Client: The target is a DUF424 domain-containing protein from Archaea: MIAVRIHAGKEDMLLAACDEDLVGKEFREGRMRLKVSREFYMGELVSEETLVERLKSVSVINLVGERAVAVAVEQGLVDPECVLIIDGIKHAQAVKL

The starting minibinder is: MKKIKIVKRTSIIDLKIKKGILHIIPVASPQARQINAIASKGKLVFYVFDEIKGKLEKIKLNGEIKLKDIKEGKIKKVKLEYEVEEN

The two are predicted to dock like this:
Amino acid sequence: MIAVRIHAGKEDMLLAACDEDLVGKEFREGRMRLKVSREFYMGELVSEETLVERLKSVSVINLVGERAVAVAVEQGLVDPECVLIIDGIKHAQAVKL
Amino acid sequence: MKKIKIVKRTSIIDLKIKKGILHIIPVASPQARQINAIASKGKLVFYVFDEIKGKLEKIKLNGEIKLKDIKEGKIKKVKLEYEVEEN
């Protein structure tokens, strides 16, 4: 399952998603920290198939974890070369133009 | 009760556009996961997530970051300075 939360702004919608087992954890590598805060990423738990549908309706994405990032790469929303790895954990942020 | 403190942070963000998608790549930041970018009216605006308030707060910039300048390769990197509340 994938944790998902939509942050609605005035003009844009941001989807925050992460692999379920990462919620509430923090990862460090060098000067980089990746805090997978429940308040930011956890609104509901969804399947990868449902995540595909959620990704269609948002303009901004913020993703953590192998499964969440892989869905976005497969959908053409994230270039694999732009995926950040912190302590072995994948992270990607993208804005649809 | 836990003490809330205000901490000053600096983040360095690489900006890359590939196939009509702008990638936001934190490369030097102790809190990279909490910085988010939104495109609004042809400009890039950054937000930090305030975990205490449960909402995104706009980061002040010294100028504008125009999407046109990113698309033309004139802007490839941004330095952000901001404050966050931490336990």
């Amino acid at each position: 399952m994938i944790a998902v939360r939509i942050h609605a702004g005035k003009e844009d919608m941001l989807l925050a998603a992460c692999d379920e087992d990462l919620v509430g954890k923090e990862f460090r590598e060098g000067r980089m920290r990746l805090k997978v805060s429940r308040e930011f990423y956890m609104g509901e738990l969804v399947s990868e198939e449902t995540l595909v549908e959620r990704l269609k309706s948002v303009s901004v994405i913020n993703l953590v974890g192998e499964r969440a990032v892989a869905v976005a790469v497969e959908q053409g929303l994230v270039d694999p070369e732009c995926v950040l790895i912190i302590d072995g954990i994948k992270h990607a942020q993208a804005v649809k133009l | 009760m836990k003490k809330i403190k205000i901490v000053k942070r600096t983040s360095i963000i690489d900006l890359k556009i590939k196939k009509g998608i702008l990638h936001i790549i934190p490369v030097a930041s102790p809190q990279a996961r909490q910085i988010n970018a939104i495109a609004s009216k042809g400009k890039l605006v950054f937000y930090v997530f305030d975990e205490i308030k449960g909402k995104l707060e706009k980061i002040k910039l010294n100028g504008e970051i125009k999407l046109k300048d990113i698309k033309e390769g004139k802007i490839k990197k941004v330095k952000l300075e901001y404050e966050v509340e931490e336990n």

Consultant: Every structure and binding outcome here is inferred by computation, not measured.

Client: Step one is H23Q. The binder's H23 contacts the target's V78 and C82 and hydrogen-bonds to its D79 backbone. What happens?

Consultant: Predicted binding is essentially unchanged, so the baseline stays. Glutamine keeps those contacts and adds a hydrogen bond to the target's L77 backbone, but a salt bridge and a backbone bond disappear elsewhere, perhaps cancelling the gain.

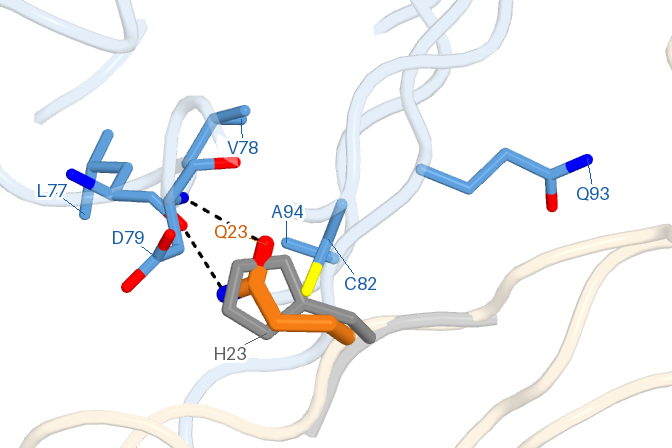
H23Q near the target's L77, V78, D79 and C82, with the old side chain gray, the new orange and target residues blue. Only one of the repeated predictions is pictured each time, with dashes for its possible hydrogen bonds; the text goes by what most predictions agree on, which may be fewer bonds.

Client: And A28D, where the binder's alanine only grazes the target's M32?

Consultant: It scores level with the baseline and is dropped. Aspartate forms a salt bridge with the target's R31, apparently too little on its own.

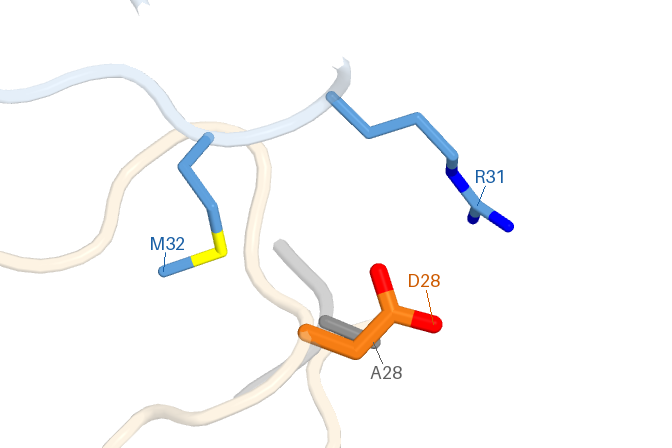
A28D beside the target's R31 and M32.

Client: Next door, V27 also brushes the target's M32. What about V27I?

Consultant: The prediction hardly moves, and valine stays. Isoleucine is longer but makes no closer contact.

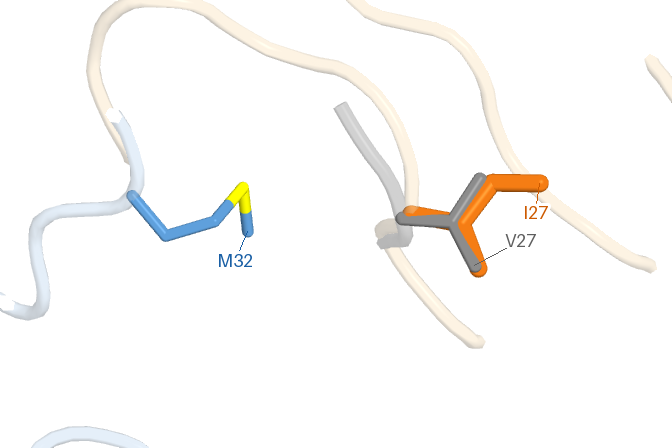
V27I beside the target's M32.

Client: Now G20R with I38M. G20 bonds backbone to backbone with the target's L97, and I38 rests against its D12.

Consultant: The pair ties in the prediction and is not kept. Arginine preserves the backbone bond, and methionine also reaches the target's L14 and V60. Backbone bonds lost to its Q93 and N62 may offset that.

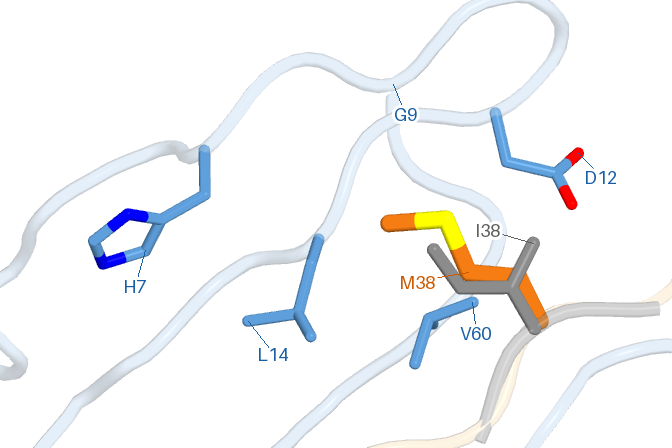
I38M near the target's D12, L14 and V60.

Client: What of R33H? The binder's loop residue R33 lies against the target's L34 and K35, close to the lysine's positive charge, and hydrogen-bonds to the K35 backbone and N62.

Consultant: This is predicted to bind more tightly and becomes the baseline. Histidine retains both hydrogen bonds and meets the target's Y41. Replacing a positive side chain with a mostly neutral ring probably relieves repulsion while adding aromatic contact.

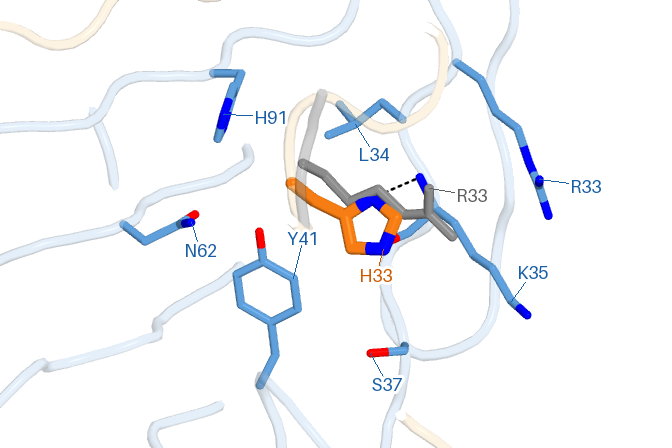
R33H near the target's L34, K35, Y41 and N62.

Client: Then I21V with A28L? I21 leans on the target's L77, and A28 skims its M32.

Consultant: Predicted binding holds steady, so neither carries forward. Valine still reaches L77, suggesting the extra carbon is dispensable, and leucine settles against the target's R31 without evident benefit.

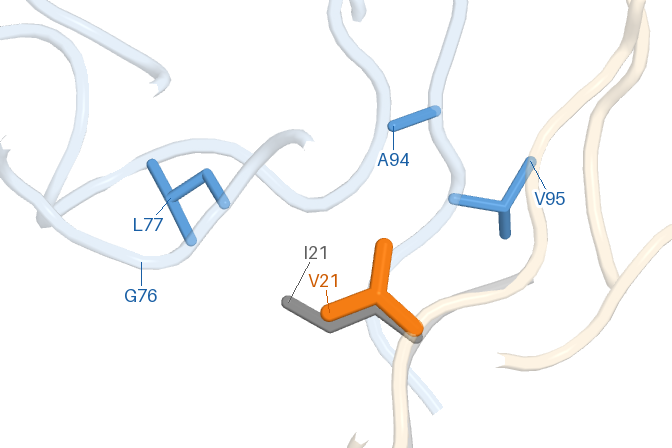
I21V near the target's G76, L77, A94 and V95.

Client: How does H23Q fare on this baseline, with histidine still by the target's V78, D79 and C82?

Consultant: It scores about the same, and histidine remains. The extra bond to the target's L77 reappears, while the binder's G20 again loses its bond to L97.

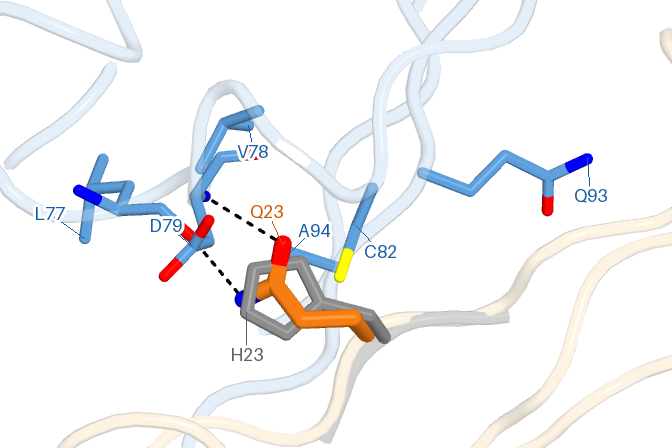
H23Q among the target's L77, V78, D79 and C82.

Client: Suppose A28D comes with A32P. A28 is just within reach of the target's M32, and A32 uses its backbone to bond with the target's R33 and Q93.

Consultant: Together they come out ahead in the prediction, and both join the baseline. Aspartate forms a salt bridge and a backbone bond with the target's R31. Proline, lacking an amide hydrogen, gives up the R33 bond but keeps the Q93 one and nestles against the target's M32 and I86. It may also stiffen the loop. A28D alone made no difference earlier, which points to proline or the combination, though proline is never tested alone.

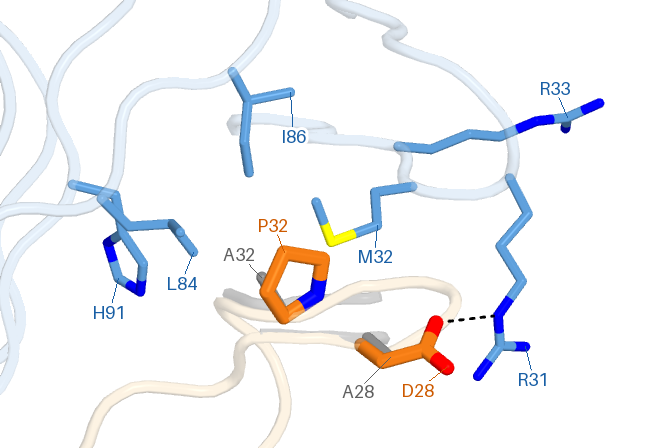
A32P and A28D near the target's R31, M32, R33 and I86.

Client: Next come L22N and A37S. L22, on the binder's second strand, pairs with the target's V95 backbone and contacts the V95 and L97 side chains. A37 lightly touches the target's V60, Q93 and V95.

Consultant: This design is predicted to bind far more weakly and is discarded. Asparagine keeps the backbone bond and L97 contact but loses the packing against V95, while serine remains marginal. Both put polar groups beside hydrophobic residues, a plausible cost, but their shares cannot be separated.

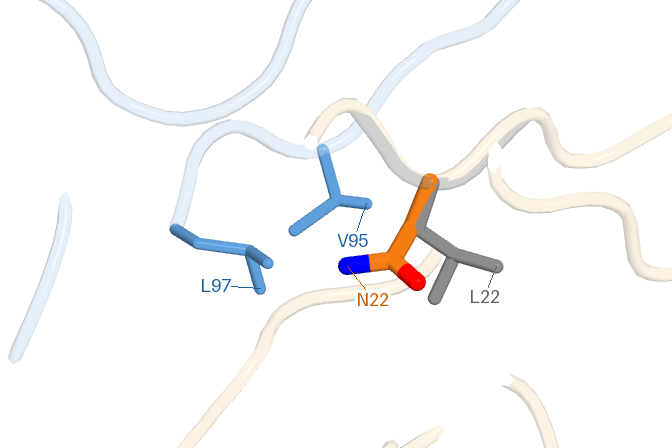
L22N beside the target's V95 and L97.

Client: And H23Q now, where histidine touches the target's C82 and bonds to its D79 backbone?

Consultant: Another predicted tie leaves the baseline alone. Glutamine adds contacts with the target's L77 and V78, yet either polar side chain seems to serve.

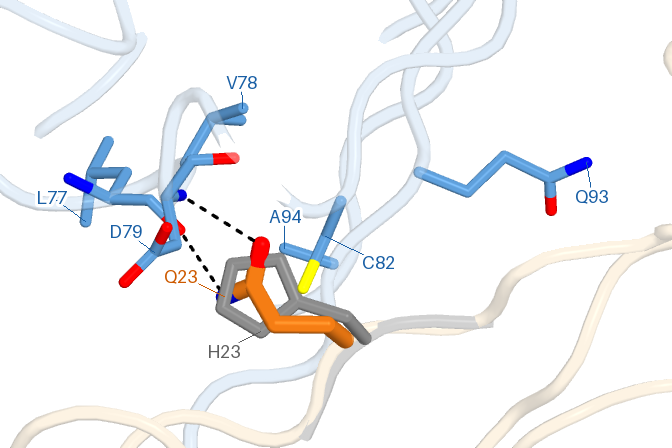
H23Q alongside the target's L77, V78, D79 and C82.

Client: What about L22K with P26K? L22 sits against the target's V95 and L97, and P26 makes glancing contact with its M32, L84 and Q93.

Consultant: They are predicted to diminish binding sharply, so both are dropped. K26 reaches the target's L84, but K22 loses the V95 backbone bond and the hydrophobic packing. A charge probably suits that patch poorly, although removing the proline could also matter.

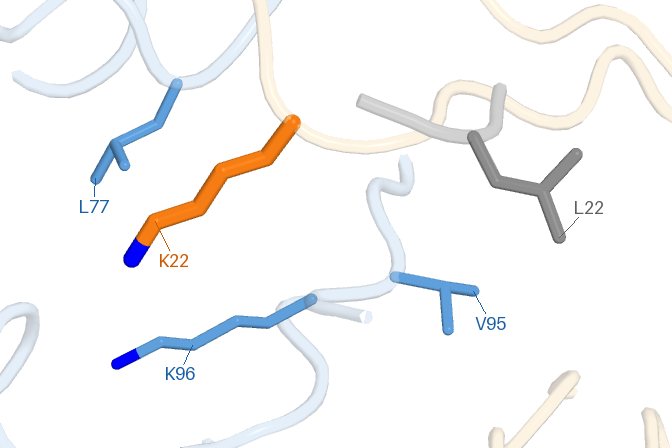
L22K near the target's L77, V95 and K96, with the old binder laid onto the new pose.

Client: On the third strand, N36 touches the target's L14 and hydrogen-bonds to its N62. What does N36I do?

Consultant: It scores on a par with the baseline, which stands. Isoleucine gives up the hydrogen bond and gains contact with the target's F40, apparently an even trade.

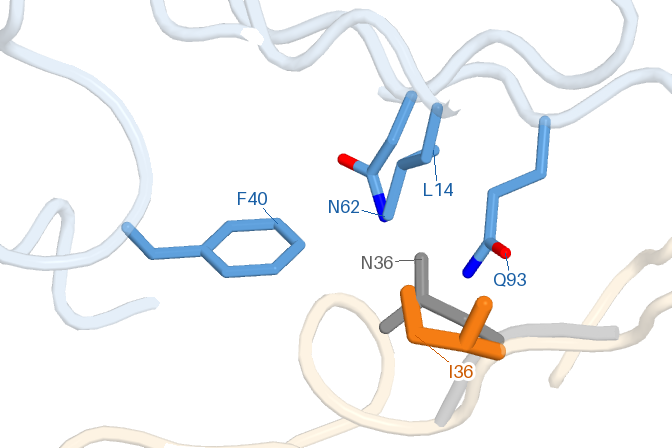
N36I near the target's L14, F40 and N62.

Client: And H33W? The binder's histidine contacts the target's L34, K35 and Y41, with hydrogen bonds to the K35 backbone and N62.

Consultant: Tryptophan is predicted to boost binding and enters the baseline. It loses the K35 hydrogen bond but keeps the other contacts and extends to the target's S37 and F40. Covering more of this partly aromatic surface likely outweighs the lost bond.

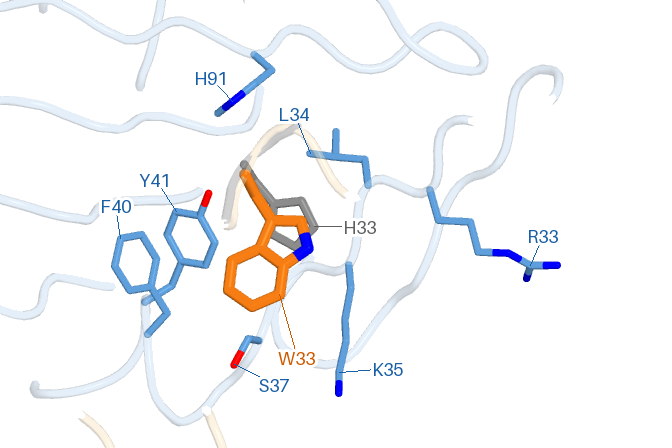
H33W near the target's L34, K35, S37, F40 and Y41.

Client: What about V27Y, at the valine that skims the target's M32?

Consultant: No real change is predicted, so valine remains. Even tyrosine only brushes the target's M32 and L84, suggesting this position is peripheral.

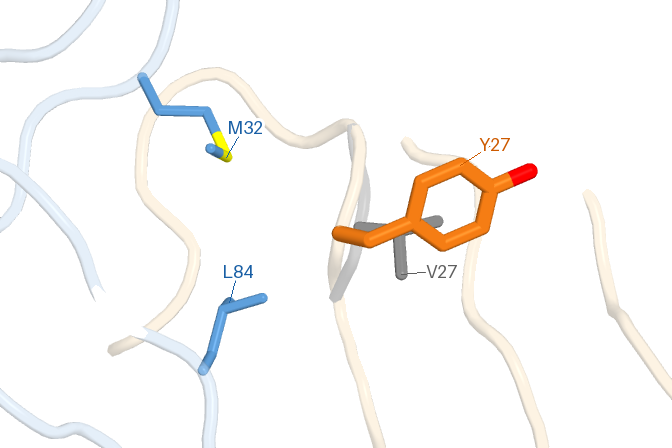
V27Y near the target's M32 and L84.

Client: And A39L, where alanine has faint contact with the target's V95 and L97?

Consultant: It comes out even in the prediction and is set aside. Despite its hydrophobic neighbours, leucine makes no firm contact.

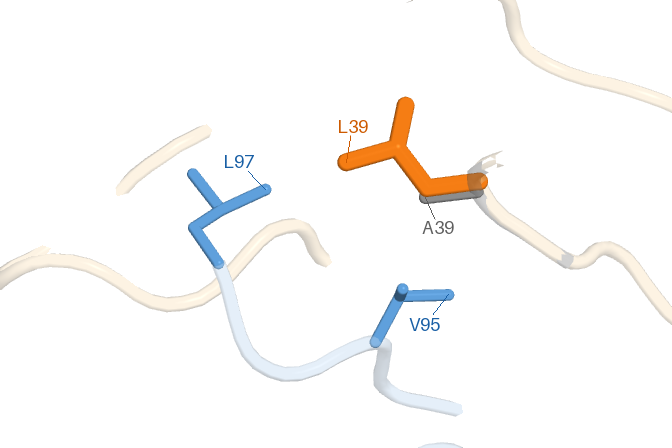
A39L near the target's V95 and L97.

Client: How about P30I? This loop proline bonds backbone to backbone with the target's R33.

Consultant: Predicted binding stays put, as does the baseline. Isoleucine makes the same bond, which evidently does not require proline.

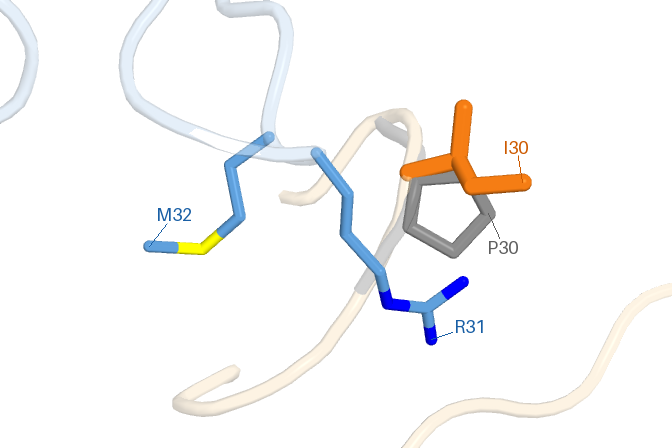
P30I near the target's R31 and M32.

Client: Which design is best overall?

Consultant: The one carrying A28D, A32P and R33W, reached by way of histidine. It is predicted to bind far more tightly than the start, with a confidently modelled interface: MKKIKIVKRTSIIDLKIKKGILHIIPVDSPQPWQINAIASKGKLVFYVFDEIKGKLEKIKLNGEIKLKDIKEGKIKKVKLEYEVEEN

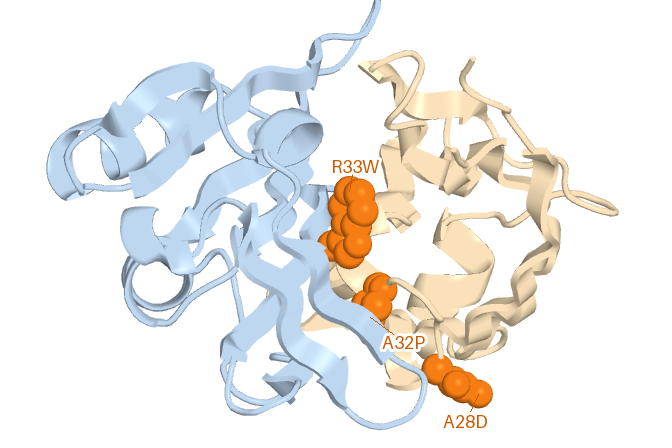
The final complex, target pale blue and binder pale orange, with side chains that differ from the start as orange spheres.

Client: So what does this target want?

Consultant: The predictions favor a binder strand paired with the target's Q93 and V95, through I24 and L22, followed by a closely fitting loop. In that loop they favor a large aromatic at 33, against the target's L34, K35, F40 and Y41. They also favor proline at 32, against its M32, L84 and I86, together with aspartate at 28, facing its R31. Binder position 23 takes histidine or glutamine, and 36 takes asparagine or isoleucine, while extra bulk at 27 or 39 brings no predicted gain.

They argue against a positive charge at 33, beside the target's K35. They also suggest keeping 22 hydrophobic for the target's V95 and L97, though both designs that make it polar carry a second mutation.